Designing a minibinder against a Hymenobacter STAS/SEC14 domain protein

The target is a STAS/SEC14 domain-containing protein from Hymenobacter, and the sequence used here may be one domain of it.

Target sequence: MEASTLPIYFANAAATLREHPDGYAIFEYAPGKRQFTEFQAVLTHLSNLLRTKSLYKILGDQRLMVPFTDEERAWVTAYWLDLTRLRPGALYAAVLLANDVFARLSATQLRYDNKEAALTYRLFENRTEAVAWLRQLG

The starting binder, 80 residues long: MNEEQAKENAKYFSKKGMAEAVEILVELNPELAKEQGISPASFQKQIEDMDDVGYDPEGGEVSDEVIEQFVEIIMKFIKE

The site combines a helical stretch, carrying target Val101, Phe102, Leu105, Ser106, Gln109, Tyr112 and Asp113, with neighboring Lys33, Val66, Pro67, Asp70 and Asp100. The binder meets it mainly through helices 1, 2 and 5 and the loop after helix 1. All structures and outcomes here are computed, and none has been tested by experiment. Each variant is made from the best design so far, called the template, and compared with it. Changes always refer to binder residues.

Lys16Asp/Glu20Tyr performs about level with the template in silico. Both positions lie in helix 2, and position 16 only grazes target Asp70 with either side chain. Glu20 sits near the like charge of target Asp113, whereas Tyr20 hydrogen-bonds to that residue and packs against it and Gln109. This looks like better chemistry, but binder Ala21 loses its contact with Gln109, perhaps offsetting any gain. The template stays.

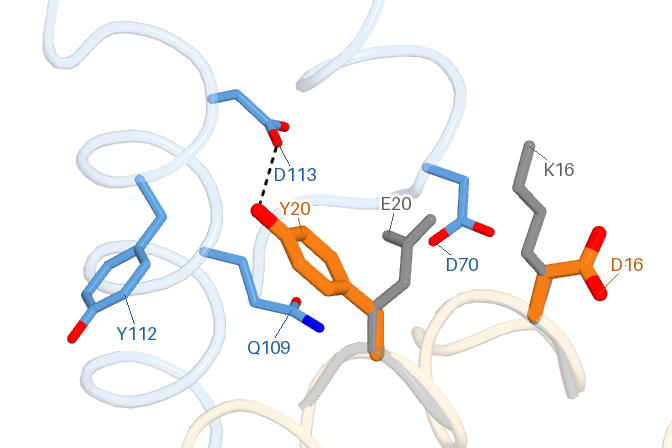
Lys16Asp/Glu20Tyr near target Asp70, Gln109 and Asp113, with old side chains gray, new ones orange and target residues blue. Here and below, any dashes link polar atoms that lie close in one sampled model; some don't hold up in repeat predictions, and the text doesn't count them.

Phe13Tyr/Ile78Val underperforms by a wide margin in silico. In the template, Phe13 reaches from the loop after helix 1 to target Pro67, Phe102, Leu105 and Ser106, while Ile78, near the binder's end, rests on target Val101. The variant cannot be placed reliably. A hydroxyl in a largely nonpolar spot could be costly, as could a shorter side chain at 78.

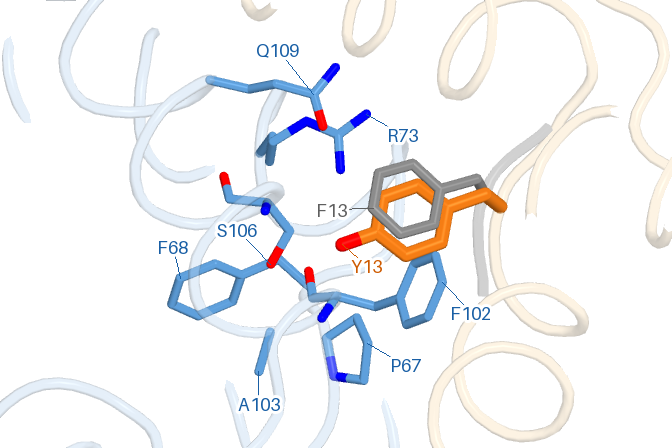
Phe13Tyr laid onto the template's pose, near target Pro67, Phe102 and Ser106.

With Tyr12Phe/Phe13Tyr, the design underperforms heavily in silico. Phe12, in helix 1, keeps the tyrosine's contacts with target Lys33, Val66 and Pro67. Tyr13 still touches Pro67 and Phe102 and forms hydrogen bonds involving target Phe102 and Ser106, but gives up packing against Leu105 and Ser106. Binder Glu27 also gains a hydrogen bond to target Tyr112. Since Phe13Tyr recurs, a fair inference is that polar bonds do not replace the lost packing.

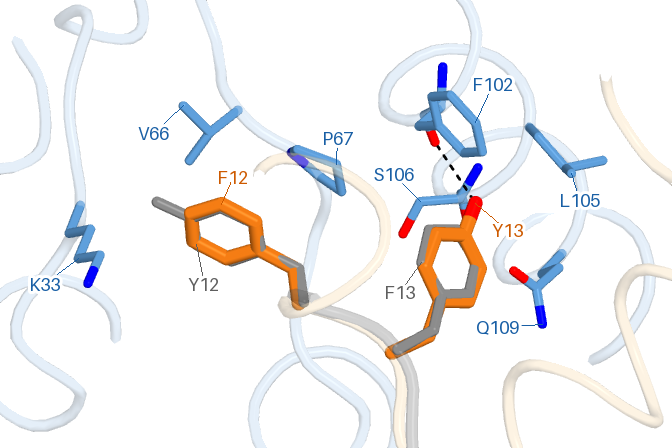
Tyr12Phe/Phe13Tyr beside target Val66, Pro67, Phe102 and Ser106.

Glu20Ala/Phe70Leu greatly underperforms in silico. Alanine removes the charge near target Asp113, while leucine replaces a helix 5 ring that packs against target Phe102. No trustworthy pose emerges. Because losing the charge is compatible with an even result in the Glu20Tyr variant, suspicion leans toward the missing ring.

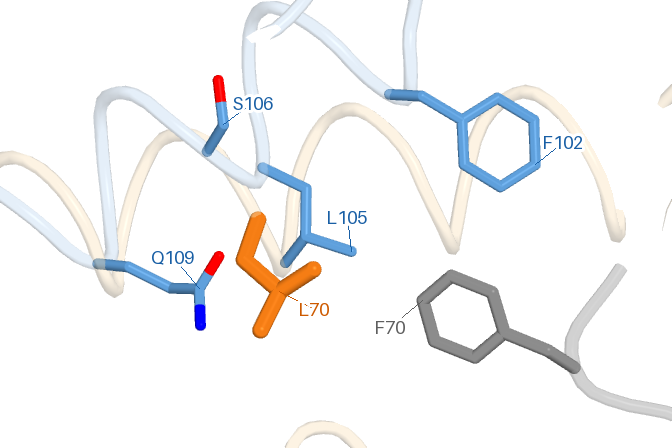
Phe70Leu superimposed on the template's pose, near target Phe102 and Leu105.

For Asn9Val/Val71Glu, the result is severe underperformance in silico. Asn9, in helix 1, hydrogen-bonds to target Asp100 and packs against it, Pro67 and Phe102, and Val71, in helix 5, also touches Phe102. Valine cannot make that side-chain hydrogen bond, and glutamate brings charge to an aromatic surface. Either could explain why the binding mode becomes uncertain.

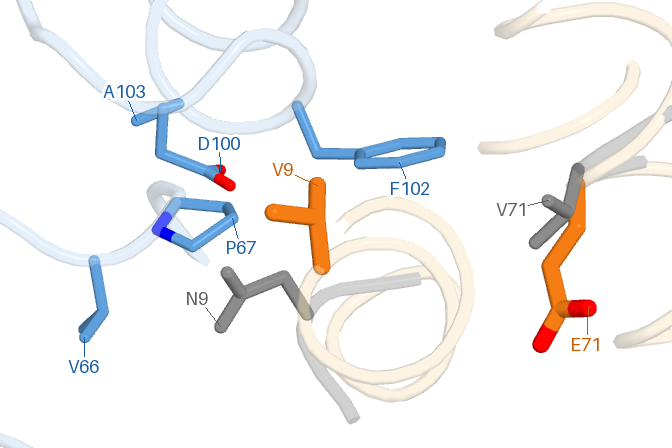
Asn9Val/Val71Glu laid onto the template's pose, around target Asp100 and Phe102.

Glu20Val/Val71Leu also underperforms badly in silico. Val20 trades the repulsion from target Asp113 for packing on Gln109, and Leu71 still touches target Phe102. Elsewhere, binder Tyr12 gains target Thr69 and Glu27 bonds to target Tyr112, but binder Met1, Phe13 and Ala21 lose Phe102, Pro67 and Gln109, respectively. The bulkier leucine may nudge the interface out of register, and valine is also a poor helix former.

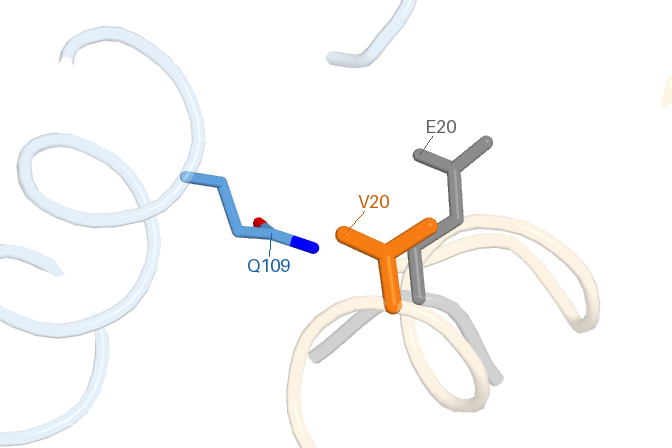
Glu20Val next to target Gln109.

Phe13Trp/Ala21Val markedly underperforms the template in silico. Ala21, in helix 2, normally lies against target Leu105 and Gln109, close to the surface Phe13 covers. Both replacements add bulk, and the model finds no dependable placement, so crowding is a plausible cause.

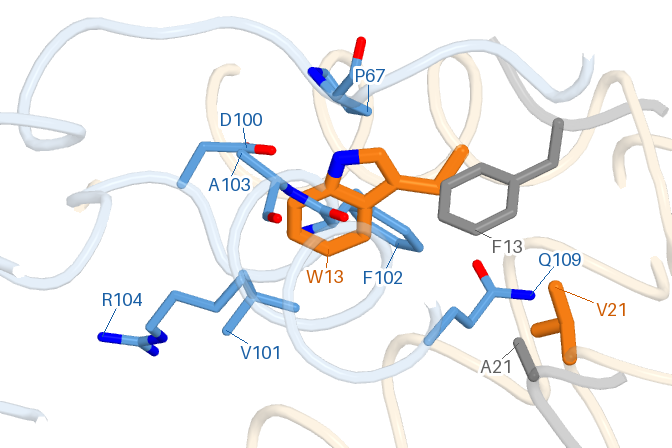
Phe13Trp/Ala21Val laid onto the template's pose, near target Pro67, Phe102 and Gln109.

The pair Ala21Thr/Ile74Leu underperforms sharply in silico. Threonine puts a branched, polar group where alanine meets target Leu105 and Gln109, and leucine reshapes the helix 5 side chain that touches target Phe102 and Leu105. The pose is again unreliable. Position 21 may have little room for branching, though neither variant tests that alone.

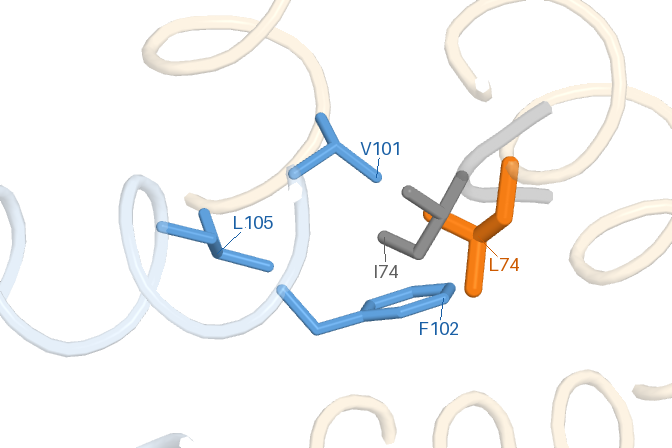
Ile74Leu with target Val101, Phe102 and Leu105.

Phe13Leu/Leu25Ile substantially underperforms in silico. Both changes preserve hydrophobicity, but one removes the ring lying between target Pro67 and Leu105, and the other moves the branch point of a helix 2 residue that touches Leu105. With no credible pose resulting, the inference is that this surface demands the right shape as well as nonpolar character.

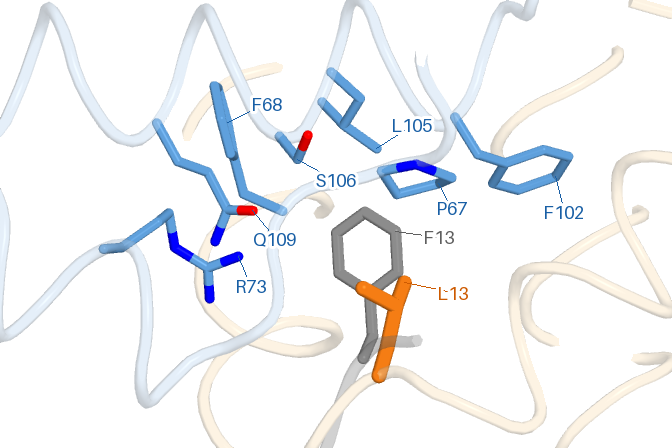
Phe13Leu superimposed on the template's pose, near target Pro67, Phe102 and Leu105.

Glu23Arg/Ile74Val outperforms the template in silico. Position 23, in helix 2, has no stable target contact before or after, and Val74 keeps the isoleucine's packing on target Phe102 and Leu105. The contacts therefore do not explain the gain. The smaller valine might seat more easily, or arginine might help by making an acidic binder less negative. Both changes enter the template.

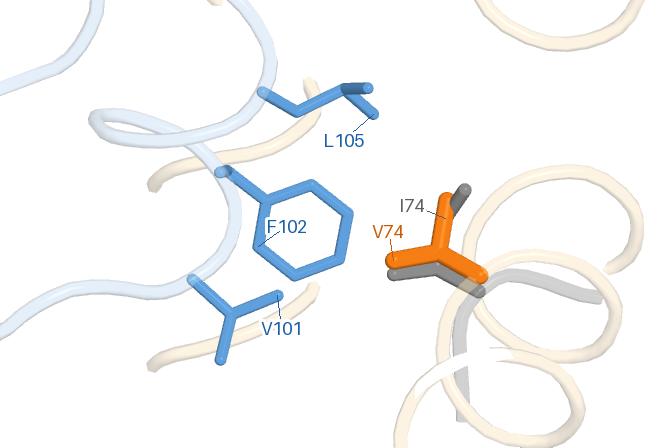
Ile74Val beside target Val101, Phe102 and Leu105.

Ala6Val/Tyr12Lys underperforms the new template by a large margin in silico. In helix 1, Val6 touches target Phe102 as alanine did, but Lys12 fails to hold the tyrosine's contacts with target Val66 and Pro67. The pose shifts: binder Asn9 loses Pro67 and Asp100, including its hydrogen bond, while Ile24 picks up target Leu105 and Thr108. The ring at 12 may anchor this edge, although added bulk at 6 could also displace the helix.

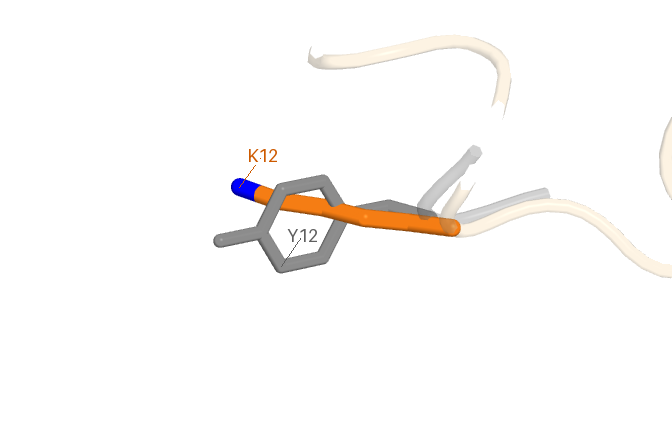
Tyr12Lys, with the old binder laid onto the new pose and no target residue close enough to draw.

With Ser14Tyr/Ile24Gln comes pronounced underperformance in silico. Loop residue Ser14 hydrogen-bonds to target Asp70, and Ile24, in helix 2, packs against target Gln109 and Tyr112. The variant has no convincing pose. Tyrosine probably cannot put its hydroxyl where serine does, and glutamine offers a poorer nonpolar surface.

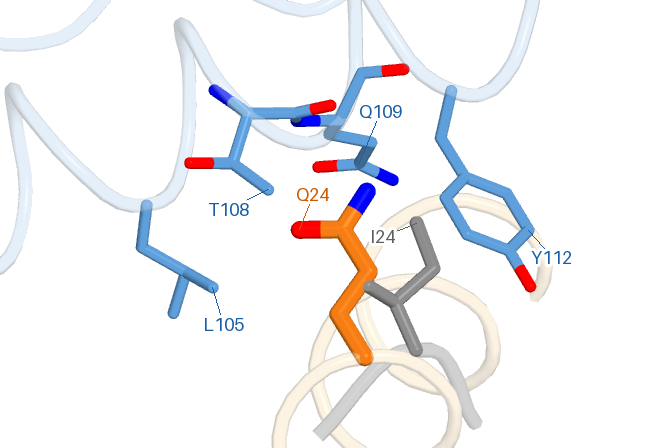
Ile24Gln laid onto the template's pose, near target Gln109 and Tyr112.

Phe13Trp/Phe70Lys drastically underperforms in silico. In the template, both phenylalanines pack against target Phe102 and Leu105. Enlarging one and making the other charged leaves the complex without a well-defined arrangement, consistent with a need for closely fitted nonpolar groups here.

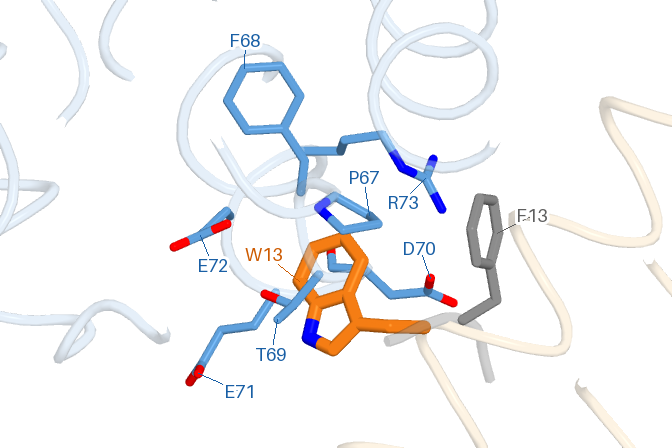
Phe13Trp superimposed on the template's pose, near target Pro67, Phe68 and Asp70.

Asn9Val/Glu20Tyr underperforms steeply in silico. Glu20 only brushes target Gln109 in this template, whereas Asn9 supplies the hydrogen bond to target Asp100. No reliable pose is found. Glu20Tyr was tolerated earlier, albeit with another partner and template, so losing the asparagine is the likelier cause.

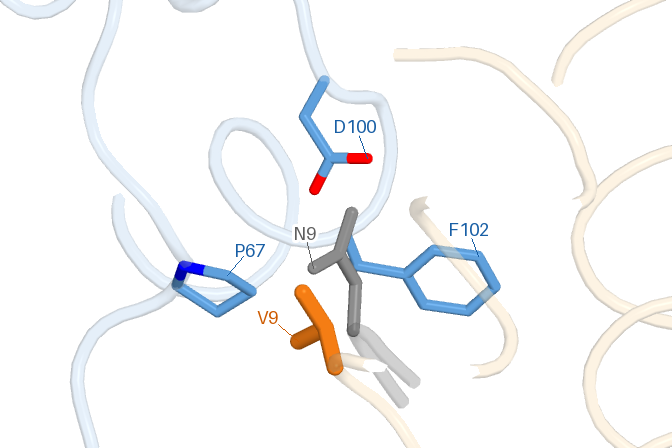
Asn9Val laid onto the template's pose, beside target Pro67, Asp100 and Phe102.

Ile38Leu/Met50Ala outperforms the template in silico. Neither position, one in a loop and one in helix 4, contacts the target consistently before or after. Binder Ile78, however, gains packing on target Leu105. The effect may be indirect, through the way the binder's helices settle, and cannot be assigned to either change. Both are carried forward.

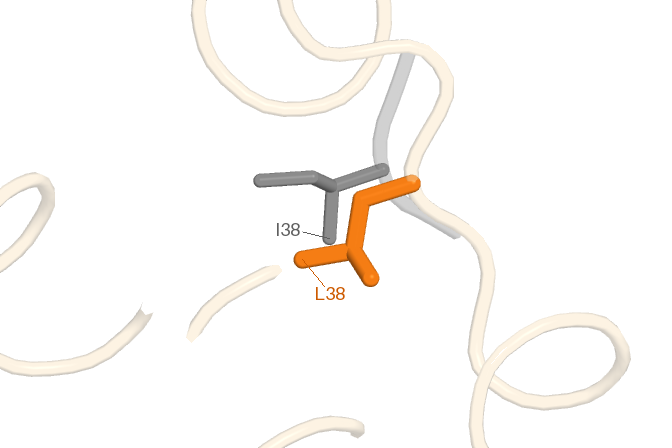
Ile38Leu, with no target residue close enough to draw.

Gly17Arg/Val74Ile underperforms this template in silico. Gly17, in helix 2, uses its backbone to hydrogen-bond to target Asp70 and Gln109. Arg17 keeps the backbone bond to Gln109 and adds a salt bridge to Asp70 and hydrogen bonds to Gln109 and the target Phe68 backbone, but it approaches the like charge of target Arg73. Ile74 adds target Val101 to its contacts, and binder Tyr12 and Met18 also gain packing. Against this, binder Ser14 loses its bond to Asp70, and Met1 loses target Asp100 and Phe102. The additions apparently do not repay these costs.

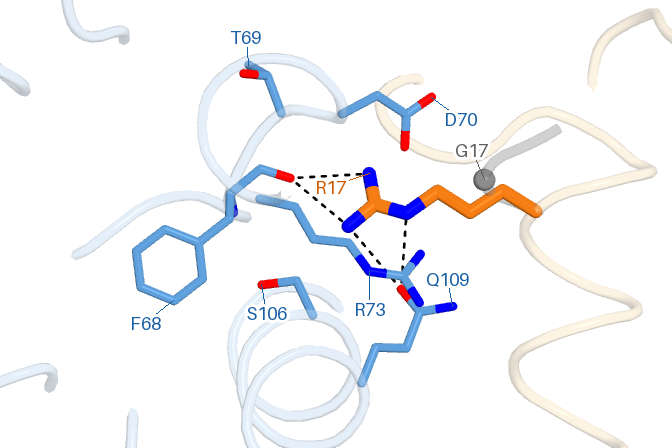
Gly17Arg among target Phe68, Asp70, Arg73 and Gln109.

Gly17Arg/Asp51Glu likewise underperforms in silico. Loop position 51 makes no lasting target contact with either side chain. Arg17 again forms the salt bridge with target Asp70 and the bonds to Phe68 and Gln109, and again lies near Arg73. Binder Tyr12 gains target Thr69, and Glu20 is no longer close to target Asp113. The repeated result points to arginine, whose bulk and nearness to another positive charge may outweigh its new bonds.

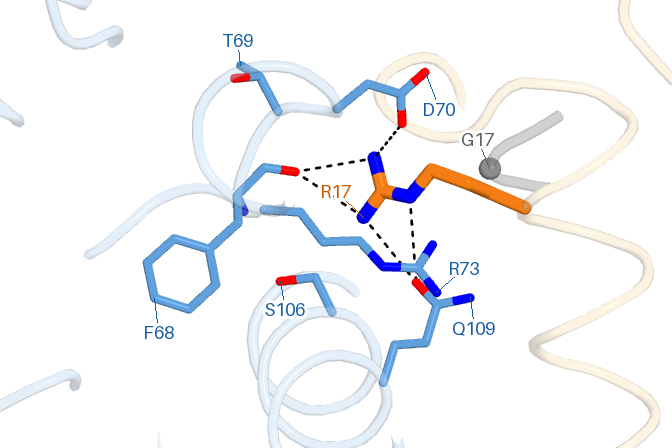
Gly17Arg beside target Asp70, Arg73 and Gln109.

The best design overall is the template carrying Glu23Arg/Ile38Leu/Met50Ala/Ile74Val. It far outperforms the start in silico, and its predicted interface is confident.

Its sequence: MNEEQAKENAKYFSKKGMAEAVRILVELNPELAKEQGLSPASFQKQIEDADDVGYDPEGGEVSDEVIEQFVEIVMKFIKE

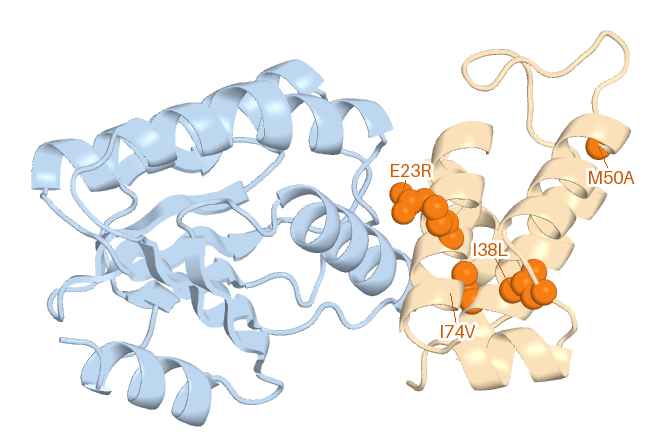
The whole final complex, with the target pale blue, the binder pale orange and side chains that differ from the start as orange spheres.

The predictions favor a binder that fits nonpolar side chains closely around target Phe102 and Leu105: phenylalanine at binder positions 13 and 70, alanine at 6, 10 and 21, valine at 71 and 74, and Leu25, Met75 and Ile78 alongside. At the edges, they favor an aromatic residue at 12 against target Val66 and Pro67, Ile24 against Gln109 and Tyr112, Asn9 bonded to Asp100, and small Ser14 and Gly17 facing Asp70. They disfavor replacing Phe13, adding bulk or charge to the central patch, and placing arginine near target Arg73. Because every change was tested in a pair, these preferences remain inferences, but they suggest preserving the central fit and exploring modest trims and positions away from the interface.